This minibinder is a chain of 66 residues folded into three helices. Its target is aminodeoxychorismate lyase from Gammaproteobacteria, and the sequence shown may be one domain of that protein. The enzyme helps make p-aminobenzoate, a building block of folate.

Target sequence: MADALPIVYVNGIYQPKAEARISPFDRGFLFADAVYEVIPVFRSKAVLLDNHLIRLDNSLQELRIRNPHSKAEWISIIDTLILKNGGGDIGIYLQVSRGAEEGRDHFYPPNITPTVFAMATPIVASPKDTSGISVITLEDNRWLRCDIKSTSLLANIMVRQQARDAGADDAILIKDGVLTEAGSASVLTVESDTVITRPNSNQLLPGTTRAMVLELAAKAGIKCQDEIISEERLLAADEICLLSATKGIVPVIQIDGKAVGGGTPGPVWAKLYALYEDAKKR

Starting binder sequence: MTERERLRAEGREVLAKQMALRRRFEEEPESMTAEDYAEFPRLADRLMAILTKEELRELNEAYYDD

The predicted pose of the binder on its target:
């Protein structure tokens, strides 16, 4: 895990990360009353920028938080952070909280000014990104609006820690016998050379990387289907992949201590990986 | 050589310094000094002072093509 790069953005000000301050009365701190986005940047160029900004606006609307910046202002902030931190391969994290108040009340003030924080972190490739990772399955105990990208991530943090304690790299979550997503990623499976993904719903985040990978697969003539994936179906899949903005498409080679396929990355992953790697250079 | 051409050449040099500094941050973070951390925004400010947004985008694309 790389540390954050030296320059951050807080409420209109670009400054050294060590000098940045957020009020302890900020509702993001008090209540996790905030939304976020992670925007991948490769070769100093943001990928799927419009999609990420649309999702940010949707998340803000769902929580009734005023979007504090226009699209043009968001693009300028992101471009400036890329430049001030030396470009290259980075993840831009941005967060908008409802803002700071003078107390701690579940009812939010009607005229509160949102707080904006953004930072950049190097994207550092790991050998496991292509040799494959291990996962465990865990019960999904998150709230019922996982389609909103909120900072209420304690459940996600705890399941990823449980995976690490078990010697795994992440957890795949199961709710009522059905796959939802991983601790920090979307999931796809492969059955007989067909890519299977879970239909979008309130139980999972509508992933931008997932959408990109599905579009690339379709253009390449790879069969794709949206279907409910039972735990039994997941465990029997020929291939399993995790999808995220900063890691791309990562093969799962072990689940709950048992090999996926032959215990090595599969052929459909290899095709999707090549398509994704080529596309992110554009 | 025109003044625009001189500024674009300086831009290439500054961008190369940024990329080298960024690489050192990633590979050798313990070697980074307070002056190195101050260098990040200083190099960016120079690029913005001498180049237009279009020139910066063009320069970045050329850097990665080579």
């Amino acid at each position: 895990m790389a540390d954050a790069l030296p320059i951050v953005y807080v409420n209109g000000i670009y400054q050294p990360k060590a000098e940045a301050r957020i009020s302890p009365f900020d509702r993001g701190f008090l209540f996790a009353d905030a939304v976020y986005e992670v925007i991948p940047v490769f070769r100093s160029k943001a990928v799927l920028l419009d999609n990420h900004l649309i999702r940010l606006d949707n998340s803000l609307q769902e929580l009734r938080i005023r979007n504090p910046h226009s699209k043009a202002e968001w693009i300028s902030i992101i471009d400036t952070l890329i430049l001030k931190n030396g470009g290259g391969d980075i993840g831009i994290y941005l967060q908008v909280s409802r803002g700071a108040e003078e107390g701690r009340d579940h009812f939010y003030p009607p005229n509160i000014t949102p707080t904006v924080f953004a930072m950049a972190t190097p994207i550092v490739a790991s050998p496991k990104d292509t040799s494959g990772i291990s996962v465990i399955t865990l019960e999904d105990n998150r709230w019922l609006r996982c389609d909103i990208k909120s900072t209420s991530l304690l459940a996600n943090i705890m399941v990823r820690q449980q995976a690490r304690d078990a010697g795994a790299d992440d957890a795949i979550l199961i709710k009522d016998g059905v796959l939802t997503e991983a601790g920090s990623a979307s999931v796809l499976t492969v059955e007989s050379d067909t890519v299977i993904t879970r239909p979008n719903s309130n139980q999972l985040l509508p992933g931008t990387t997932r959408a990109m990978v599905l579009e690339l697969a379709a253009k390449a003539g790879i069969k794709c289907q949206d279907e409910i994936i039972s735990e039994e179906r997941l465990l029997a899949a020929d291939e399993i992949c995790l999808l995220s903005a900063t890691k791309g498409i990562v093969p799962v080679i072990q689940i709950d201590g048992k090999a996926v396929g032959g215990g090595t990355p599969g052929p459909v992953w290899a095709k999707l990986y090549a398509l994704y790697e080529d596309a992110k250079k554009r | 050589m025109t003044e625009r051409e001189r500024l674009r050449a300086e831009g290439r040099e500054v961008l190369a310094k940024q990329m080298a500094l960024r690489r050192r941050f990633e590979e050798e973070p313990e070697s980074m000094t307070a002056e190195d951390y101050a260098e990040f925004p200083r190099l960016a400010d120079r690029l913005m002072a001498i180049l237009t947004k279009e020139e910066l985008r063009e320069l970045n694309e050329a850097y990665y093509d080579d």

Every structure and every binding outcome described here was computed, and none was measured in a laboratory.

The starting design sat uncertainly. The model found no placement on the target that it could trust, so no contact could be assigned to any binder residue. Each trial below altered one or two binder residues in the parent sequence, meaning the best design so far, and was compared with it.

## Trial 1: M19P + Y64E

M19 lay in helix 1 and Y64 near the end of helix 3. The first change put proline in place of a flexible apolar side chain, and the second put a negative charge in place of an aromatic ring. Neither old residue had a dependable contact to lose.

Carrying M19P + Y64E, the binder was predicted to be probably weaker than the parent sequence, which stayed as it was. The new residues had no trustworthy placement either. Proline fits poorly inside a helix, which may have contributed, but the two changes cannot be separated.

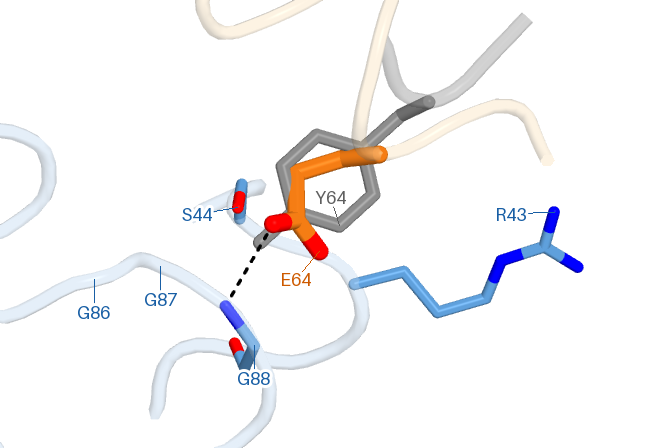
Y64E, with the old binder laid onto the new pose and target residues R43, S44, G86, G87 and G88 drawn; the old side chain is gray, the new one orange and the target's residues blue. Each close-up shows one of several predicted models, with close polar atoms joined by dashes; the description keeps to bonds found in a majority of the models.

## Trial 2: L56K

L56 sat in helix 3, again without a readable contact. The change replaced an apolar side chain with a longer, positively charged one.

L56K was predicted to be unfavorable for binding, and the parent sequence was kept. K56 gained no reliable contact. One possible reason is that a charge replaced an apolar group where an apolar one was useful, whether to the fold or to the interface.

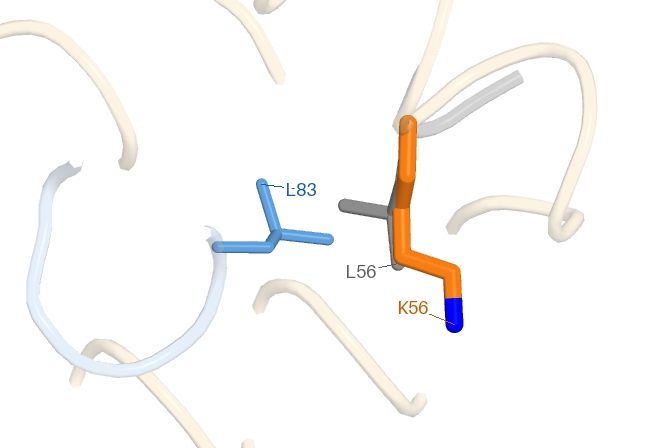
L56K, with the old binder laid onto the new pose and target residue L83 drawn.

## Trial 3: D45I

D45 was an acidic residue in helix 2, with no contact that could be assigned. Isoleucine removed its charge and offered a branched apolar side chain instead.

Basically, D45I was predicted to push binding downward, so it was not carried forward. The model still could not settle the binder on the target, and there were no contacts to explain the result.

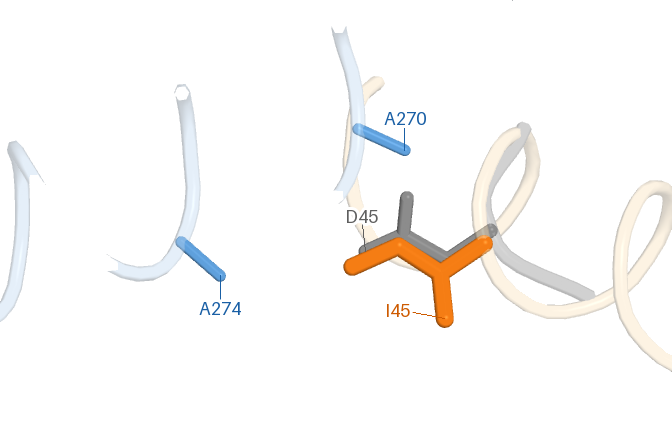
D45I, with the old binder laid onto the new pose and target residues A270 and A274 drawn.

## Trial 4: F25M + F40E

F25 belonged to helix 1 and F40 to helix 2, both without a settled position against the target. One aromatic ring became a flexible apolar chain, and the other became a negatively charged one.

With F25M + F40E, the binder was probably weaker than the parent sequence, by prediction, and the parent did not change. Neither new residue was placed with confidence. The loss of two aromatic surfaces may have mattered, though the trial cannot say which counted.

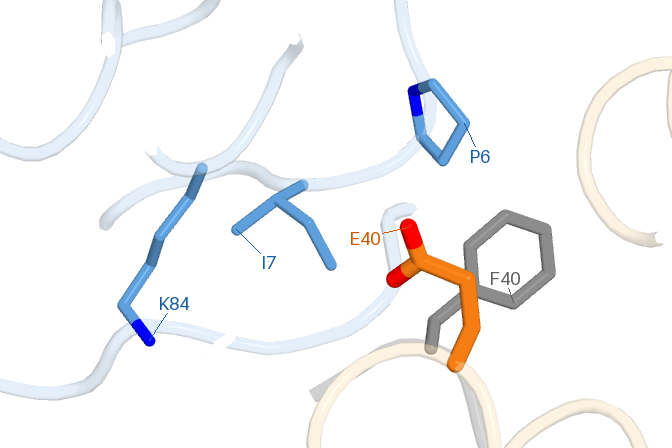
F40E, with the old binder laid onto the new pose and target residues P6, I7 and K84 drawn.

## Trial 5: M48K + Y64W

M48 was in helix 2, and Y64 in helix 3 came up for change again. Here lysine brought a positive charge to position 48, while tryptophan kept position 64 aromatic but made it larger. The old contacts remained unknown.

M48K + Y64W was predicted to be unfavorable for binding, leaving the parent sequence in place. No dependable contact appeared at either position, so the cause stays open.

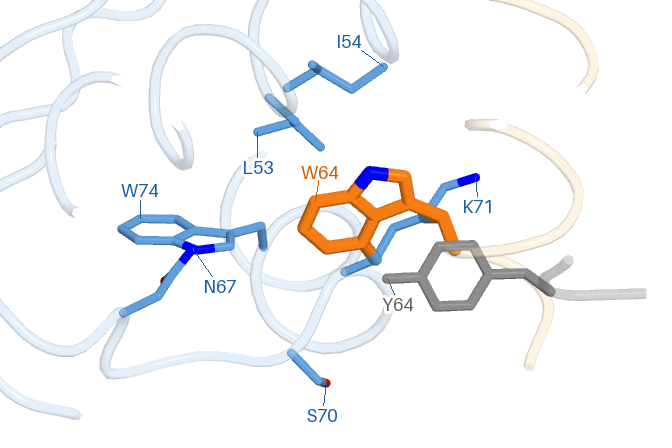
Y64W, with the old binder laid onto the new pose and target residues L53, I54, N67, S70, K71 and W74 drawn.

## Trial 6: Q18N + R22S

Both residues were in helix 1, and neither had an assignable contact. Asparagine shortened the side chain at 18, and serine removed both length and positive charge at 22.

The pair was predicted to push binding downward, and neither change was kept. The pose stayed unresolved. Shorter side chains reach less far, which may be part of the reason, but the effects of the two are entangled.

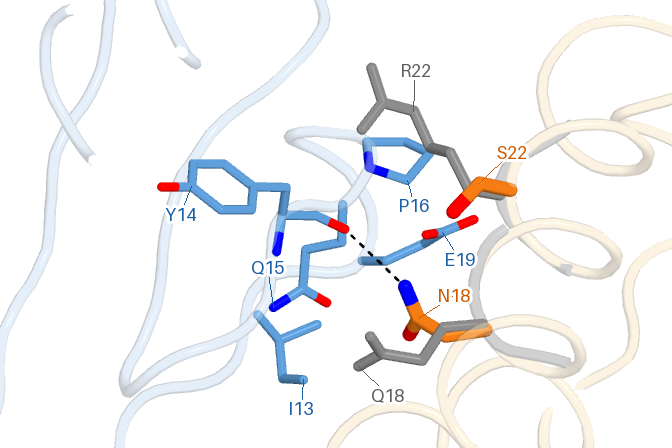
R22S and Q18N, with the old binder laid onto the new pose and target residues I13, Y14, Q15, P16 and E19 drawn.

## Trial 7: P41F

P41 sat in helix 2, with no contact the model could vouch for. Phenylalanine replaced the compact proline with a broad aromatic ring.

Carrying P41F, the binder was predicted to be probably much stronger than the parent sequence, and P41F was carried forward. The model now gave a confident pose, with F41 against the target's I7, Y14, Q15 and P16. The ring probably helped by covering apolar surface there. From this point the parent's contacts could be read.

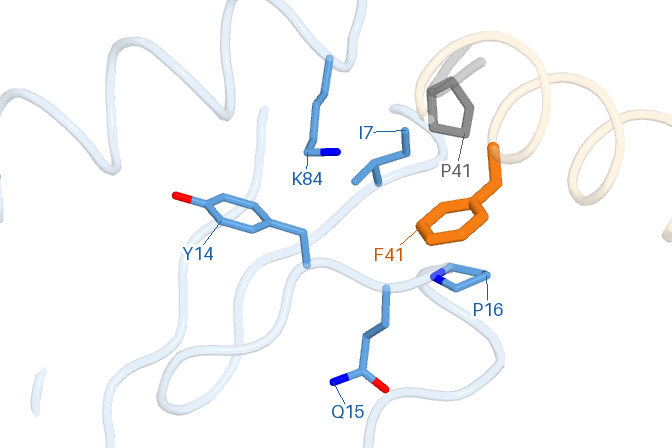
P41F, with target residues I7, Y14, Q15, P16 and K84 drawn.

## Trial 8: R22Y + F25M

In the new parent, R22 lay against the target's L5, and its side chain hydrogen-bonded to the backbone of N85 and G87. One helical turn away, F25 packed against D3, A4, L5 and P122. The changes gave position 22 an uncharged ring and position 25 a flexible apolar chain.

R22Y + F25M was predicted to be highly unfavorable for binding, and the parent sequence stood. The confident pose vanished. Tyrosine lacks arginine's charge and may not replace its hydrogen bonds, but the share due to F25M is unknown.

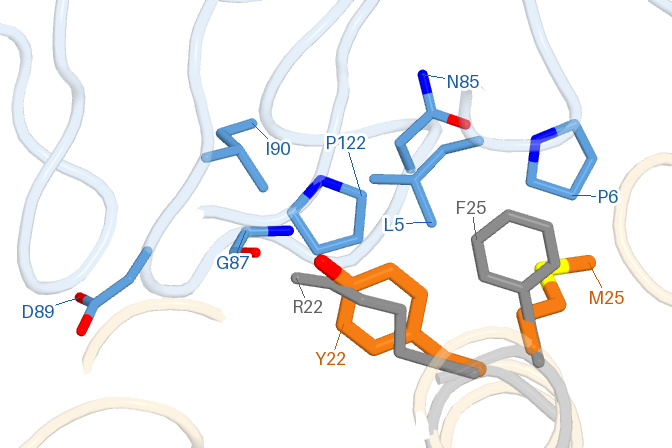
R22Y and F25M, with the variant laid onto the earlier design's pose and target residues L5, P6, N85, G87, D89, I90 and P122 drawn.

## Trial 9: Y37R + N60G

Y37 in helix 2 rested against the target's P6 and K17. N60 in helix 3 hydrogen-bonded to the target's S44. Arginine brought a positive charge to 37, and glycine left 60 without a side chain.

Basically, Y37R + N60G was predicted to push binding downward, and the parent was retained. R37 still touched P6 but not K17, G60 held no lasting contact, and the binder's K53 lost its packing on T80. Like charges on R37 and K17 may disfavor each other, and glycine cannot supply the lost side-chain hydrogen bond.

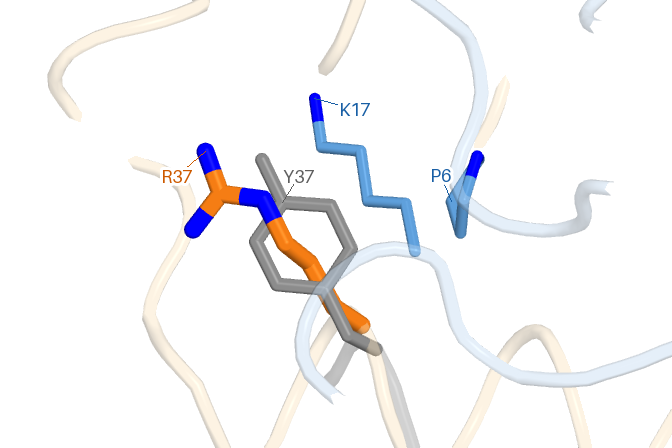
Y37R, with target residues P6 and K17 drawn.

## Trial 10: D45N

D45 now had a visible role, a salt bridge with the target's K84. Asparagine is similar in size but carries no charge.

Carrying D45N, the binder was probably no different from the parent sequence, according to the prediction, and the change was not adopted. N45 hydrogen-bonded to K84 instead, while K53 again lost its packing on T80. The polar link to K84 may have made up for the missing charge.

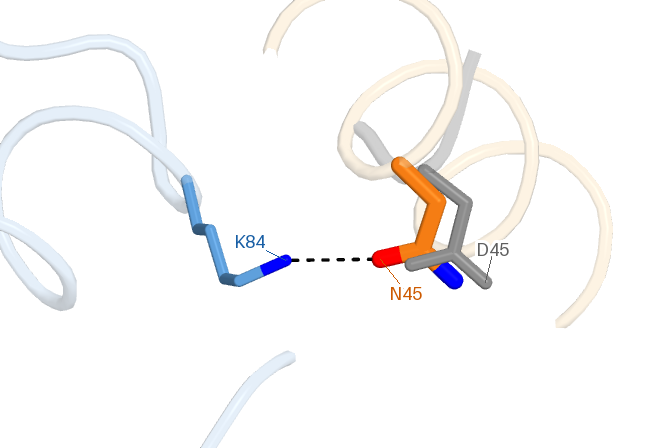
D45N, with target residue K84 drawn.

## Trial 11: A44Q

A44 was a small helix 2 residue packed against the target's K84. Glutamine was longer and polar.

A44Q was predicted to be strongly unfavorable for binding, so the alanine remained. Q44 touched both K84 and I7, yet contacts nearby disappeared: Q18's hydrogen bond to the backbone of K84, F41's packing on Y14 and D45's salt bridge with K84. The extra bulk probably disturbed its neighbors.

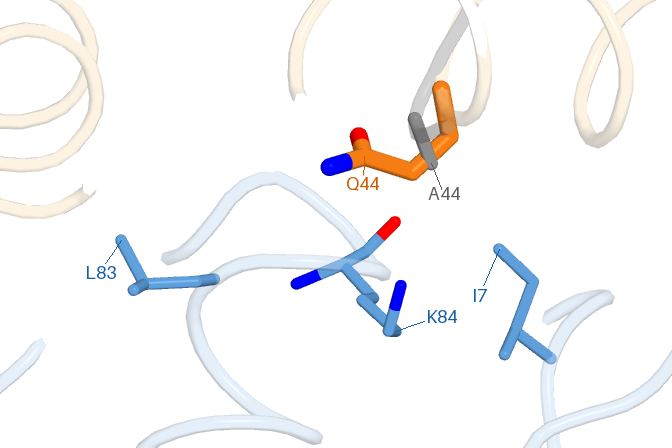
A44Q, with target residues I7, L83 and K84 drawn.

## Trial 12: L15F + E26D

Both positions were in helix 1. L15 had no steady contact with the target, while E26 packed against P122. Phenylalanine added an aromatic ring at 15, and aspartate kept the charge at 26 on a shorter side chain.

L15F + E26D was predicted to push binding upward, and both changes entered the parent sequence. The contacts do not explain why: F15 still had no steady contact, D26 had only a faint one with P122, and K53 lost a hydrogen bond to S76.

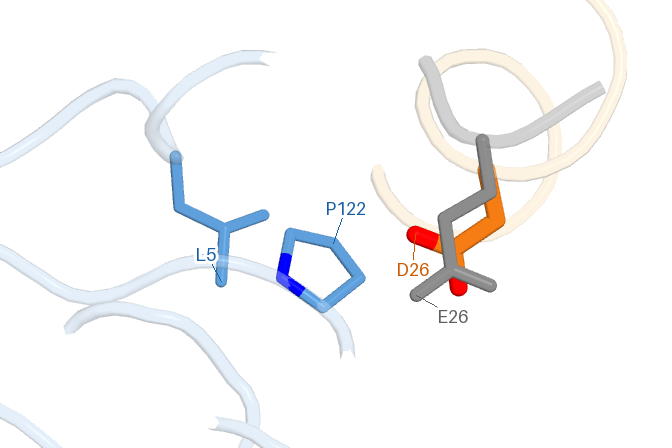
E26D, with target residues L5 and P122 drawn.

## Trial 13: R22F

R22 still packed against L5 and hydrogen-bonded to the backbone of N85 and G87. This time it was changed alone, to an apolar ring.

With R22F, the binder was predicted to be probably much weaker than the parent sequence, which kept its arginine. The confident pose was lost. Phenylalanine's side chain cannot form arginine's hydrogen bonds, a likely reason for the drop.

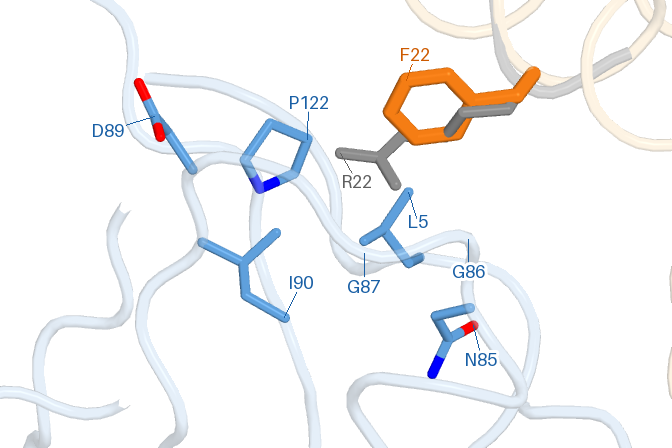
R22F, with target residues L5, N85, G86, G87, D89, I90 and P122 drawn.

## Trial 14: F25R

F25 packed against D3, A4, L5 and P122. Arginine put a long, charged side chain in its place.

F25R was predicted to be highly unfavorable for binding, and the parent went on unchanged. The pose shifted. R25 hydrogen-bonded to the backbone of N85 and G87, while R22 turned to S44 and the backbone of G86 and lost its packing on L5. M19 also left G86. New hydrogen bonds apparently did not repay the lost apolar packing.

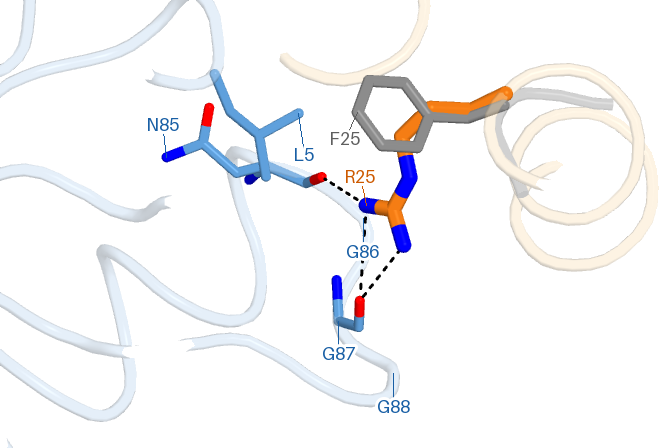
F25R, with the old binder laid onto the new pose and target residues L5, N85, G86, G87 and G88 drawn.

## Trial 15: F41V + M48F

F41 packed against I7, Q15 and P16, and M48 against K84. Valine made position 41 smaller but still apolar, and phenylalanine made position 48 aromatic.

Basically, F41V + M48F was predicted to push binding upward, and both changes were carried forward. V41 kept I7 and P16, while F48 reached T80, L83 and K84. N60 gained packing on L83, and Y64 lost a hydrogen bond to the backbone of G87. The wider contact at 48 may have helped, but the pair was never split.

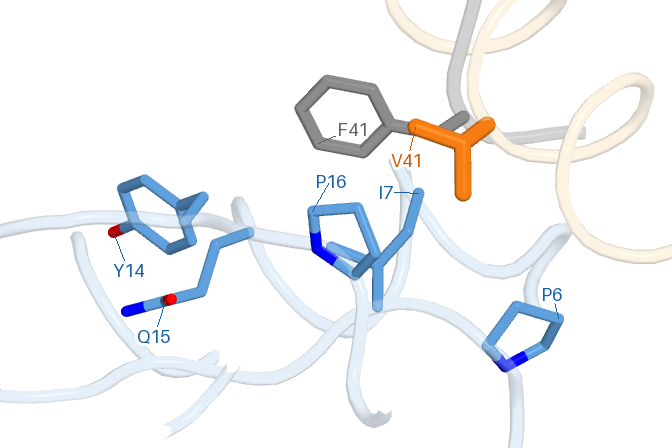
F41V, with target residues P6, I7, Y14, Q15 and P16 drawn.

## Trial 16: R22F + D66M

R22 had the same contacts as before, and D66, in the tail, had no steady one. Phenylalanine returned at 22, joined by an apolar residue at 66.

Carrying R22F + D66M, the binder was predicted to be probably much weaker than the parent sequence, so neither change was kept. F22 packed on L5 and N85 but made no hydrogen bonds, and M66 touched nothing steadily. F25 lost A4, and Y37 lost K17. Losing arginine's polar contacts is again the likely reason, since R22F alone had fared similarly.

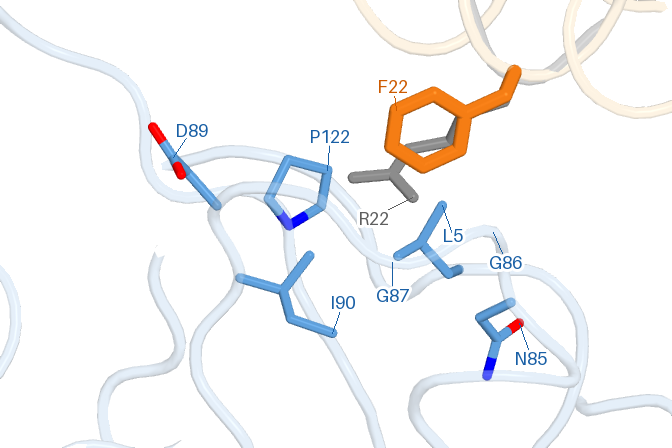
R22F, with target residues L5, N85, G86, G87, D89, I90 and P122 drawn.

## The best design

The best design overall was the parent left after the last trial. It differs from the start by L15F, E26D, P41V and M48F, and was predicted to bind far better, with a confident interface.

Final binder sequence: MTERERLRAEGREVFAKQMALRRRFDEEPESMTAEDYAEFVRLADRLFAILTKEELRELNEAYYDD

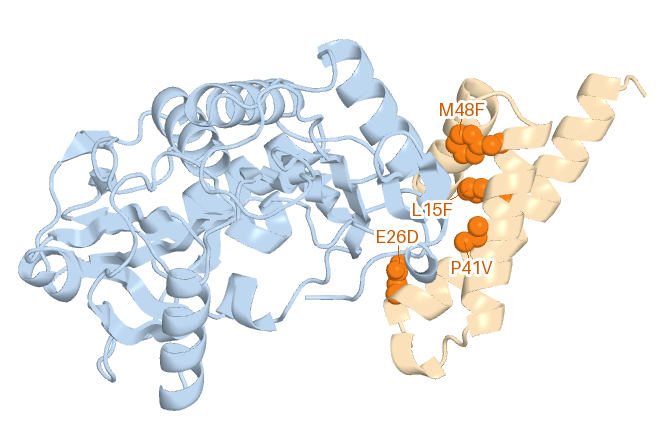
The whole final complex, with the target pale blue, the binder pale orange and the side chains that differ from the start shown as orange spheres.

## What this target wants from a binder

The predictions favor a long, positively charged side chain at position 22, where arginine reaches the backbone of N85 and G87; every replacement tried there fared worse, and phenylalanine did so alone. Position 25 favors an aromatic ring against D3, A4, L5 and P122, and arginine is best avoided.

In helix 2, position 41 favors an apolar side chain against I7 and P16. Phenylalanine clearly improved on proline, and valine also served, though only alongside M48F. An aromatic residue at 48 looks promising for T80, L83 and K84, with the same doubt. Position 44 should stay small. Position 45 favors a polar partner for K84, with or without charge.

In helix 3, position 56 favors an apolar residue, which packs on L83 in the final model. Tyrosines at 37 and 64 and asparagine at 60 make useful-looking contacts, but their replacements were tested only in pairs. K53 and R57 form salt bridges with D79, and D65 with R43; these are sensible to keep, though untested. The gain from L15F + E26D remains unexplained, so it offers no general rule.